Target, the bacterial putative aminoacrylate peracid reductase RutC: MKKGKIIAISGTVATDMDHRTVHIGDLEAQVRHIYDSVKKLLEKMGASMDDVIKTTDYIAPEAVPDYLKTAAIRREYFRKGSYPAATGVVVHSLLRPDWLIEIDFLAVLD

Starting design, a 93-residue minibinder: SLLLSYPLDDDDEDAMPMQLIVPTRDGKIIRIFIPRLYFDEDGKTATAKTIIIDISDDDDDDDDDRERIYLEGEDGEPFTFDEINSIISSAIN

A model of the two together, with the target as the first chain:
Amino acid sequence: MKKGKIIAISGTVATDMDHRTVHIGDLEAQVRHIYDSVKKLLEKMGASMDDVIKTTDYIAPEAVPDYLKTAAIRREYFRKGSYPAATGVVVHSLLRPDWLIEIDFLAVLD
Amino acid sequence: SLLLSYPLDDDDEDAMPMQLIVPTRDGKIIRIFIPRLYFDEDGKTATAKTIIIDISDDDDDDDDDRERIYLEGEDGEPFTFDEINSIISSAIN
Repeated sequence: MKKGKIIAISGTVATDMDHRTVHIGDLEAQVRHIYDSVKKLLEKMGASMDDVIKTTDYIAPEAVPDYLKTAAIRREYFRKGSYPAATGVVVHSLLRPDWLIEIDFLAVLD
Repeated sequence: SLLLSYPLDDDDEDAMPMQLIVPTRDGKIIRIFIPRLYFDEDGKTATAKTIIIDISDDDDDDDDDRERIYLEGEDGEPFTFDEINSIISSAIN
């Protein structure tokens, strides 16, 4: 059941069809992979990245030095004036050591 | 939250806020808030004029024990990308 045109996407990581991690050691590429995956999912649901109002990043400690670079990637996937509210949280570890980041997305349709 | 209470200029649509939360092993929570990241024309370089660091203890929610540090660049110069990363690294160590 939809709850008032809300789309909640649970944590997404950079994995392929066989659940293998892609872009190991490359935070920026993992983020792009995640955004590309979520963009496709939203489009199948009749939504777009412009409908995203909130993201939460769960960040492996070793990825922190590169994390600021991901802001530039957000500019590529979101429209000016419509950036989602964003929070990054450094965690002790993610479930797999080659995951540098896991991202939750919340979208709202009018 | 800190992001919702900070006023943003309506004319600055390209600016992007950023918030990073770091729980530490000694029971502190470090919140690093950059109200506005500015990007150059090619989108590769980010700068910031203000960085806010909020340090609080997990054991004590008393506001008197919270520490908030406002950092601004010297002589109105914005922090460079490397300076922002250096500040983040220093705050969490």

The target site combines a strand around Thr87, Gly88 and Val90 with a helical face carrying Tyr67, Leu68, Ala71, Ala72 and Arg75, near a loop bearing Lys80 and Tyr83. The binder's first strand pairs with the target's, while its loops and second helix cover the helical face. All structures and binding effects here are computed, not measured. Each trial mutates the parent, the best binder so far, and is compared with it.

## Trial 1: Loops and second helix

Binder Asp14 forms a salt bridge with target Arg75 and rests on Lys80, while binder Ile84 packs against target Leu68. Binder Asp40 and Ile88 graze target Arg75 and Val64, respectively. What do D14M, D40H, I84A and I88L do together?

Predicted affinity is much lower, and no reliable complex emerges. Removing two acids near an arginine may contribute, as may shrinking a hydrophobic contact.

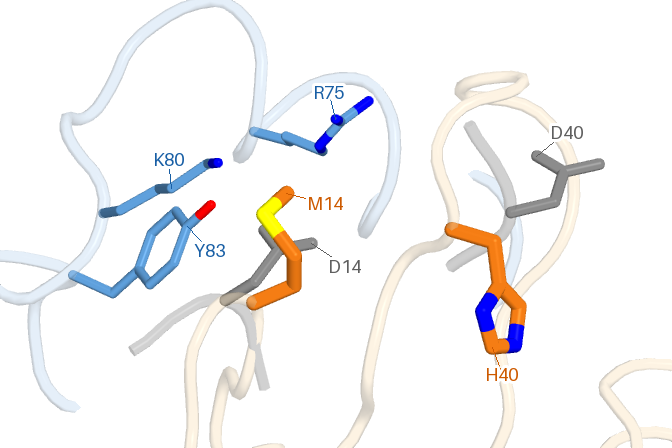
D14M and D40H, with old side chains gray, new ones orange, and target Arg75, Lys80 and Tyr83 blue. In every panel, a dashed line is a polar contact in that particular model; a bond that most other predictions lack is treated as absent in the text.

## Trial 2: Positions 18, 25 and 43

Strand residue Met18 lies against target Tyr67 and Leu68. In the binder's loops, Arg25 brushes target His92, and Gly43 brushes target Ala72 and Arg75. How does M18W fare with R25H and G43D?

Predicted affinity is about the same. Trp18 keeps both partners, suggesting room for a large ring, while neither new loop residue holds a target contact.

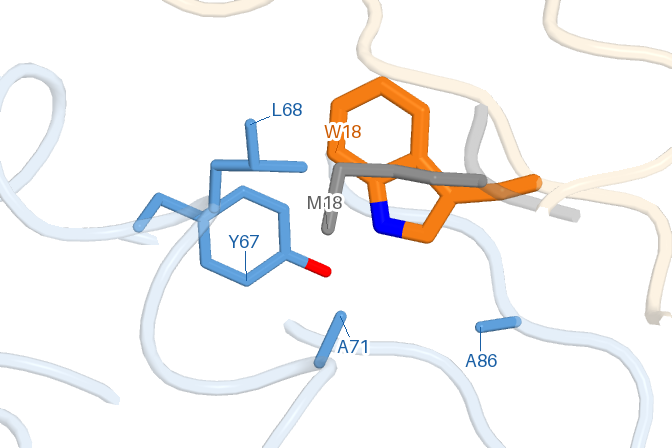
M18W beside target Tyr67, Leu68, Ala71 and Ala86.

## Trial 3: Positions 15, 16, 19 and 37

In the binder's loops, Ala15 grazes target Tyr83, Met16 touches target Ala71, Arg74, Arg75 and Tyr83, and Leu37 meets target Leu68. Strand residue Gln19 hydrogen-bonds to target Thr87. What follows from A15V, M16I, Q19R and L37M?

The combination lowers predicted affinity. Met37 still meets Leu68, but Ile16 reaches only Ala71 and Arg75, and Arg19 loses the Thr87 bond. Either loss could be responsible.

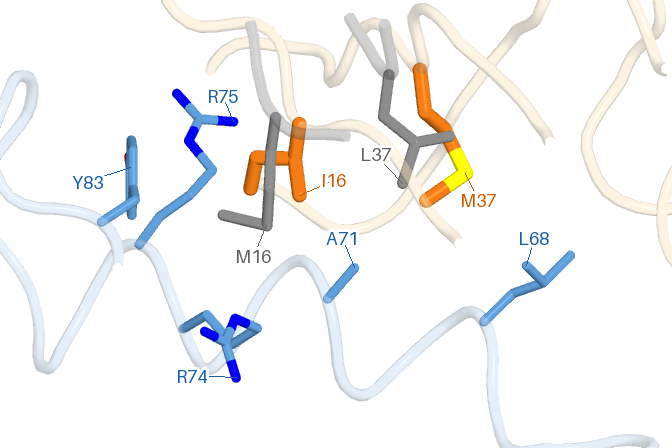
M16I and L37M with target Leu68, Ala71, Arg74, Arg75 and Tyr83.

## Trial 4: Position 84

Ile84, in the binder's second helix, packs against target Leu68. Does I84M change anything?

Predicted affinity holds steady. Met84 only skims Leu68, but binder Ile88 now packs there, perhaps compensating.

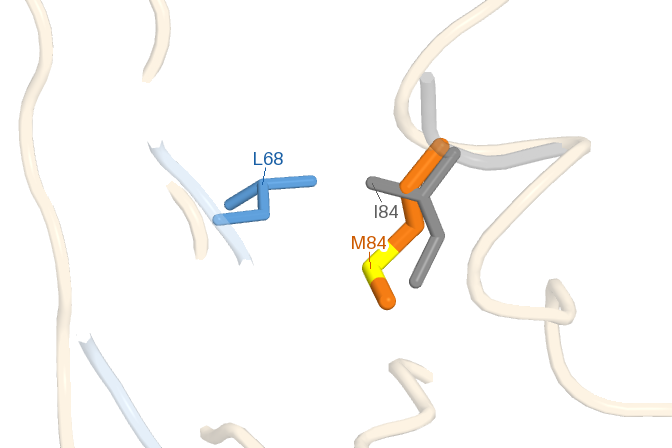
I84M next to target Leu68.

## Trial 5: Position 15

Binder loop residue Ala15 makes slight contact with target Tyr83. What does the added charge of A15E do?

It leaves predicted affinity essentially unchanged. Glu15 is just as peripheral, so its charge probably has little to act on.

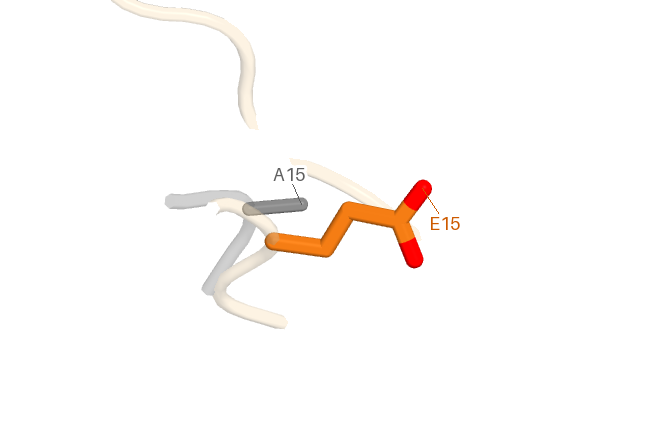
A15E, with no target residue near enough to draw.

## Trial 6: Positions 3, 23, 39 and 88

Binder loop residue Phe39 covers target Ala71, Ala72 and Arg75. Binder Leu3, Pro23 and Ile88 lightly touch target Ala86, Val90 and Val64, respectively. How do L3A, P23R, F39Q and I88T fare?

Predicted affinity is far lower, with no dependable binding pose. Glutamine seems a poor cover for two alanine methyl groups, though the other mutations could also disturb the interface or fold.

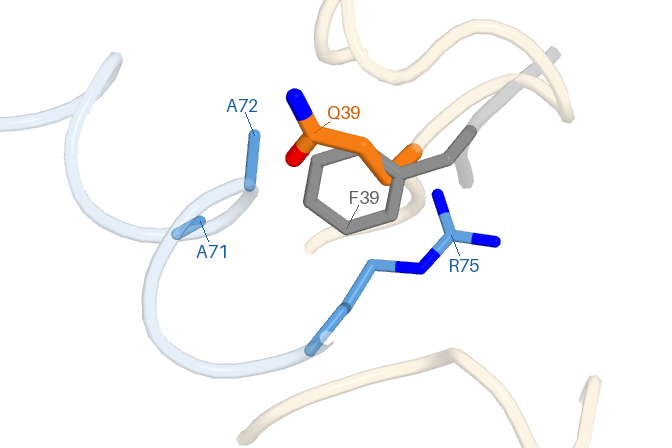
F39Q near target Ala71, Ala72 and Arg75.

## Trial 7: Position 81

Phe81, in the binder's second helix, leans on target Leu68 and Lys69. What does the larger ring of F81W bring?

No real change in predicted affinity results. Trp81 touches the same pair, so the extra bulk apparently finds little more to bury.

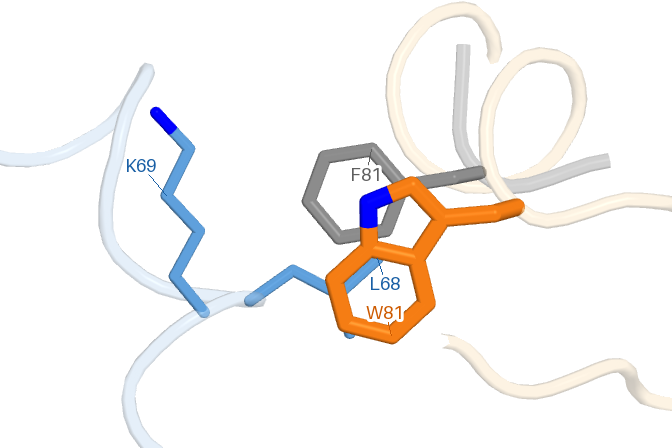
F81W against target Leu68 and Lys69.

## Trial 8: Position 25

Binder loop residue Arg25 just reaches target His92. Does R25K, which keeps the charge, matter?

Predicted affinity stays level. Lys25 has no lasting target contact, suggesting that the original touch contributes little.

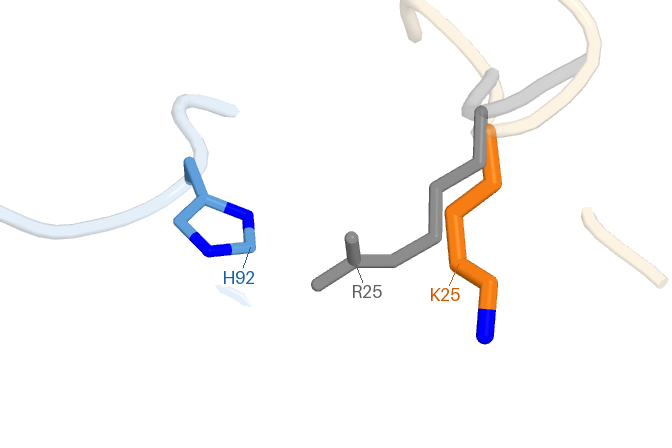
R25K near target His92.

## Trial 9: Positions 18, 22 and 81

On the binder's strand, Met18 contacts target Tyr67 and Leu68, and Val22 contacts target Val90. Binder Phe81 sits on target Leu68 and Lys69. What comes of M18F, V22A and F81L?

Predicted affinity is higher, and this design becomes the parent. All three positions keep their partners, while binder Asp14 gains a salt bridge to target Lys80 and a few contacts elsewhere lapse. Phe18 may fit snugly against the tyrosine and leucine, but no mutation can be credited individually.

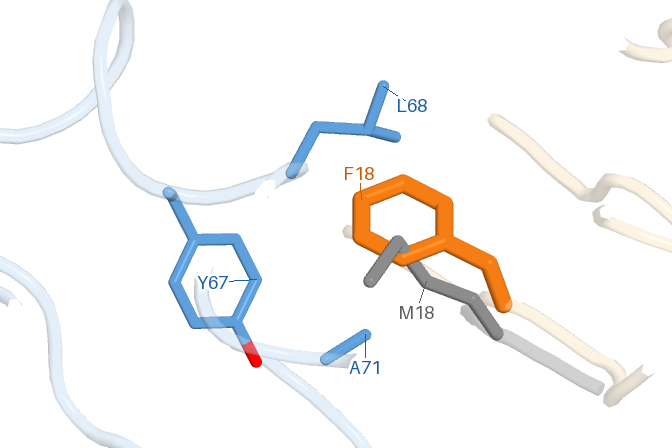
M18F with target Tyr67, Leu68 and Ala71.

## Trial 10: Positions 16, 21 and 39

In this parent, binder Met16 touches target Ala71 and Tyr83, and binder Phe39 covers target Ala71 and Ala72. Strand residue Ile21 packs on target Thr87, its backbone bonded to Gly88 and Val90. What do M16E, I21Q and F39L do?

They give lower predicted affinity. Glu16 gains a salt bridge to target Arg75, and Leu39 a backbone hydrogen bond to it, but packing on Tyr83, Thr87 and Ala72 disappears. The polar gains probably cannot repay the lost burial.

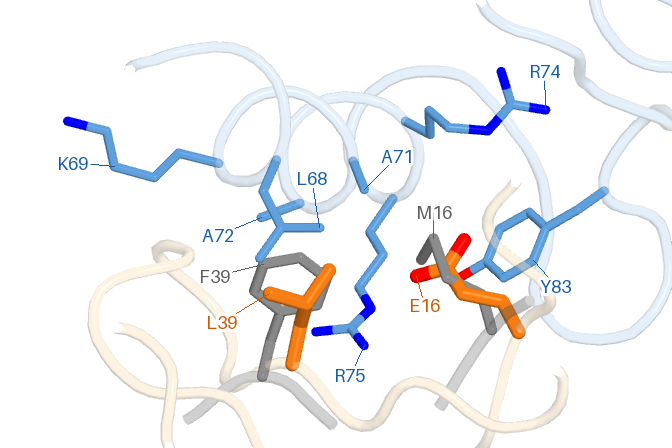
F39L and M16E among target Ala71, Ala72, Arg75 and Tyr83.

## Trial 11: Positions 16, 20, 85 and 92

Binder Met16 rests on target Ala71 and Tyr83, and strand residue Leu20 on target Tyr67, Gly88 and Val90. In the binder's second helix, Asn85 skims target Pro65 and Leu68, and Ile92 skims target Val64. What happens with M16V, L20Q, N85L and I92A?

Predicted affinity is comparable to the parent's. Val16 keeps its partners and adds target Arg75, Gln20 retains Tyr67 and Val90, Leu85 packs on Leu68, and Ala92 loses contact. Gains and losses may cancel.

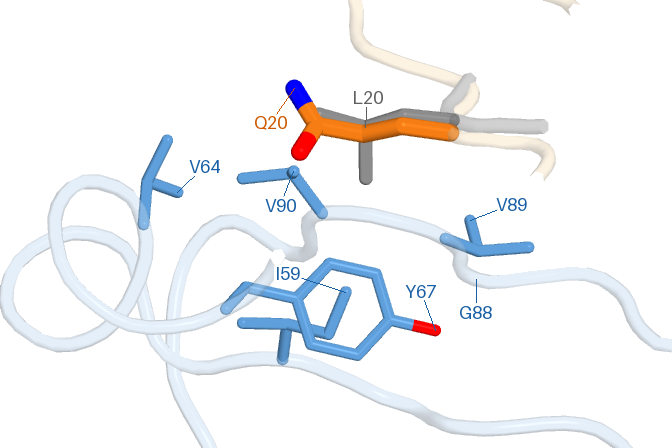
L20Q near target Tyr67, Gly88 and Val90.

## Trial 12: Positions 13, 18 and 81

Binder loop residue Glu13 lies against target Lys80. Binder Phe18 and Leu81 share target Leu68 and touch target Tyr67 and Lys69, respectively. What if E13D accompanies the reversions F18M and L81F?

Predicted affinity hardly moves. Asp13 forms a backbone hydrogen bond with target Gly81, and the restored residues keep the same partners. Phe18 and Leu81 thus seem dispensable, unless Asp13 offsets their loss.

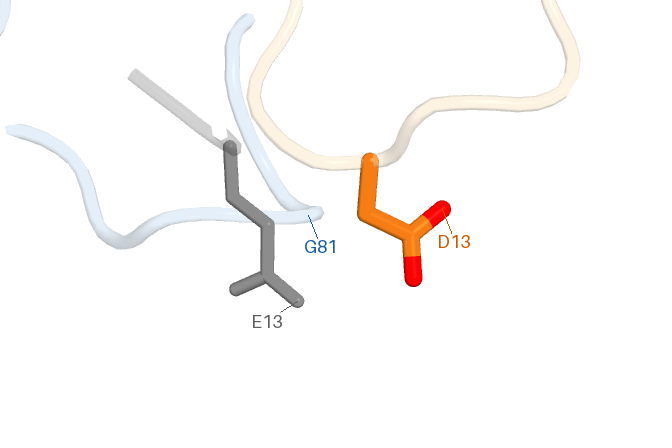
E13D by target Gly81, with the old binder overlaid on the new pose.

## Trial 13: Positions 13, 21 and 46

Binder Glu13 touches target Lys80, binder Ile21 packs on target Thr87, and binder loop residue Ala46 has no stable contact. How do E13L, I21V and A46V fare?

The result is lower predicted affinity, although Leu13 adds target Gly81 and Val46 reaches target Leu68. Val21 keeps its backbone bonds but loses Thr87, and binder Asp14 loses its Lys80 salt bridge. These losses may outweigh the additions.

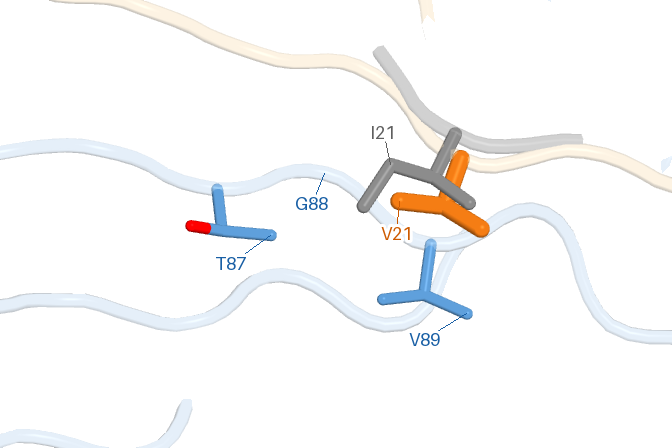
I21V alongside target Thr87, Gly88 and Val89.

## Trial 14: Positions 39, 46 and 81

Binder Phe39 covers target Ala71 and Ala72, binder Leu81 meets target Leu68 and Lys69, and binder Ala46 stays clear. What is the effect of F39G, A46G and L81K?

Predicted affinity drops. Gly39 only grazes target Arg75, Lys81 only grazes Leu68, and Gly46 makes no steady contact. Lost hydrophobic cover is a likely cause, and two glycines may also loosen the loop.

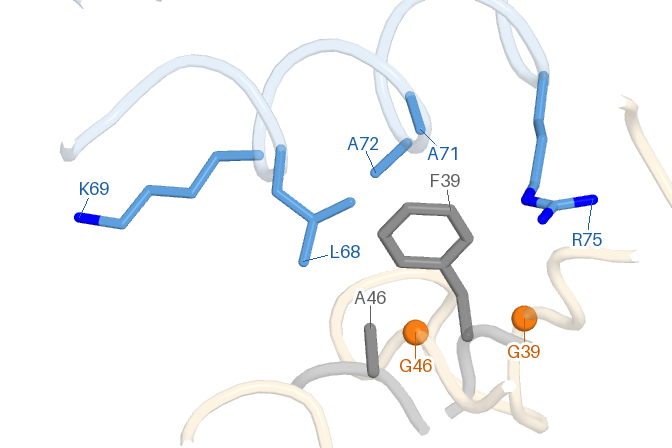
F39G and A46G opposite target Leu68, Lys69, Ala71, Ala72 and Arg75.

## Trial 15: Position 85

Asn85, in the binder's second helix, lightly touches target Pro65 and Leu68. Does the shorter side chain of N85S make a difference?

Predicted affinity is lower. Ser85 makes the same faint contacts, so these do not explain the result.

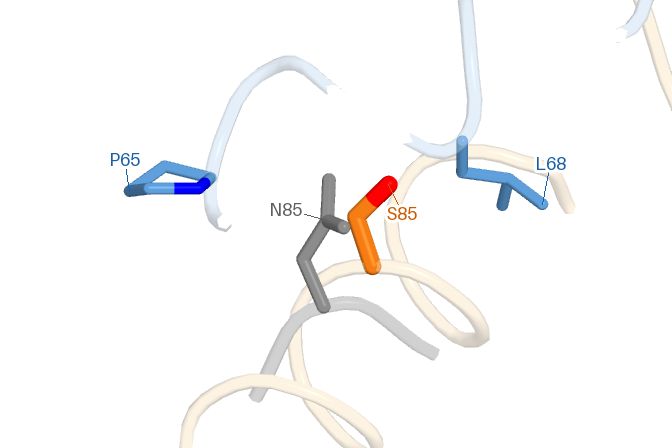
N85S near target Pro65 and Leu68.

## Trial 16: Position 39

Binder Phe39 spreads its ring over target Ala71 and Ala72. What does F39A do on its own?

Removing the ring lowers predicted affinity. Ala39 still touches both alanines, and its backbone bonds to target Arg75, but a methyl group presumably buries much less of this surface.

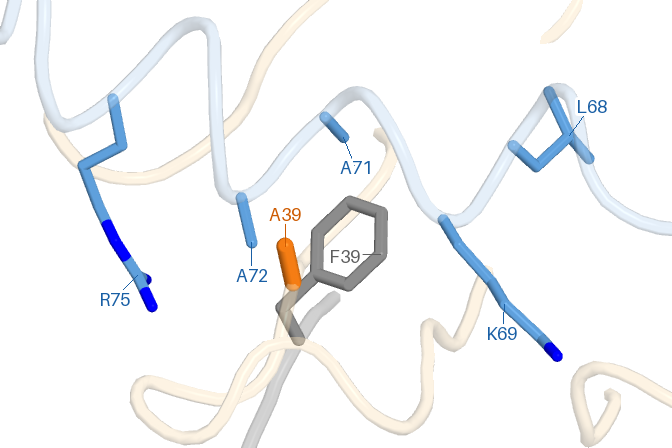
F39A facing target Ala71, Ala72 and Arg75.

## Trial 17: Position 46

Ala46 sits in a binder loop without a persistent target contact. What follows from A46P?

Predicted affinity is higher, so Pro46 joins the parent. It packs on target Leu68 and Lys69, while binder Gly43 and Asn85 gain hydrogen bonds to target Arg75 and Pro65, respectively. Since Val46 also reaches Leu68 in trial 13 without a net gain, proline's stiffening of the loop may matter too.

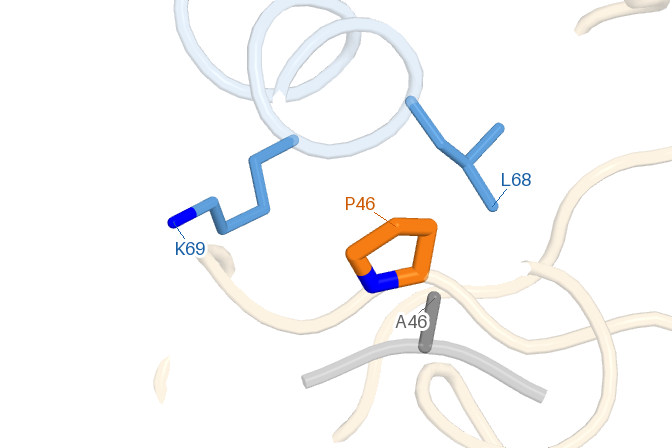
A46P beside target Leu68 and Lys69.

## Trial 18: Positions 15, 19, 39 and 77

Binder Phe39 now covers target Ala71, Ala72 and Arg75, and binder Gln19 hydrogen-bonds to target Thr87. In the binder's loops, Ala15 grazes target Tyr83 and Glu77 makes no steady contact. What do A15V, Q19E, F39W and E77K do?

Predicted affinity rises, and all four are carried forward. Trp39 covers the same residues with a broader ring, and Glu19 both bonds to and packs on Thr87. Either could help, but neither is tested alone. Val15 and Lys77 stay peripheral, while binder Asp14 trades its salt bridge with target Lys80 for a hydrogen bond to Tyr83.

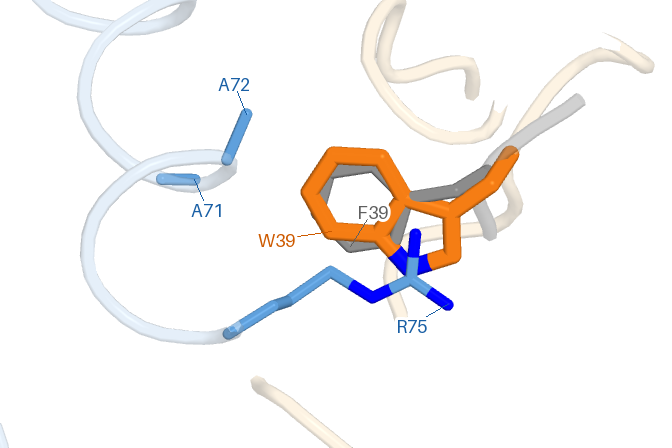
F39W over target Ala71, Ala72 and Arg75.

## Trial 19: Position 81

Binder Leu81 contacts target Leu68 and Lys69. How does the smaller side chain of L81V fare?

Predicted affinity is about equal, and the parent keeps leucine. Val81 retains both partners, suggesting that hydrophobic character matters more here than size.

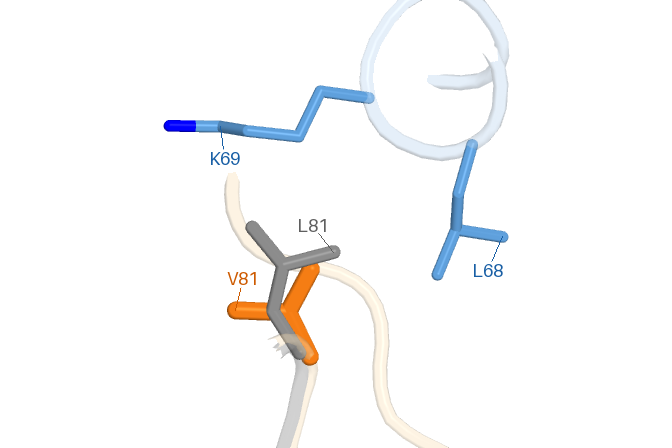
L81V against target Leu68 and Lys69.

## What the predictions favor

The best design comes from trial 18 and carries A15V, M18F, Q19E, V22A, F39W, A46P, E77K and F81L. Its interface is modelled confidently, and its predicted affinity is much higher than the starting design's.

Final sequence: SLLLSYPLDDDDEDVMPFELIAPTRDGKIIRIFIPRLYWDEDGKTPTAKTIIIDISDDDDDDDDDRERIYLEGEDGKPFTLDEINSIISSAIN

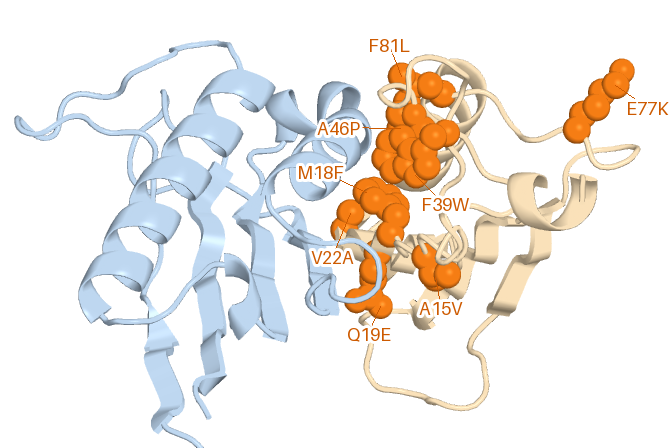
The final complex, with the target pale blue, the binder pale orange and the changed side chains as orange spheres.

The predictions favor a binder strand whose backbone pairs with target Gly88 and Val90. Along it, Leu20 packs on target Tyr67 and Val90, while Ile21 and a glutamine or glutamate at 19 engage target Thr87.

On the helical face, they favor a large aromatic residue at binder position 39, over target Ala71, Ala72 and Arg75, and proline at 46. Hydrophobic side chains at binder positions 18, 37, 81 and 84 surround target Leu68, with latitude in size at 18 and 81. Near target Arg75 and Tyr83, the best design keeps nonpolar Met16 and acidic Asp14.

The clearest mutations to avoid are F39A and N85S, each of which lowers predicted affinity by itself. Replacing Asp14 or Ile21, or putting a charge at 16 or 81, also looks unfavorable, though that evidence comes only from combined mutations.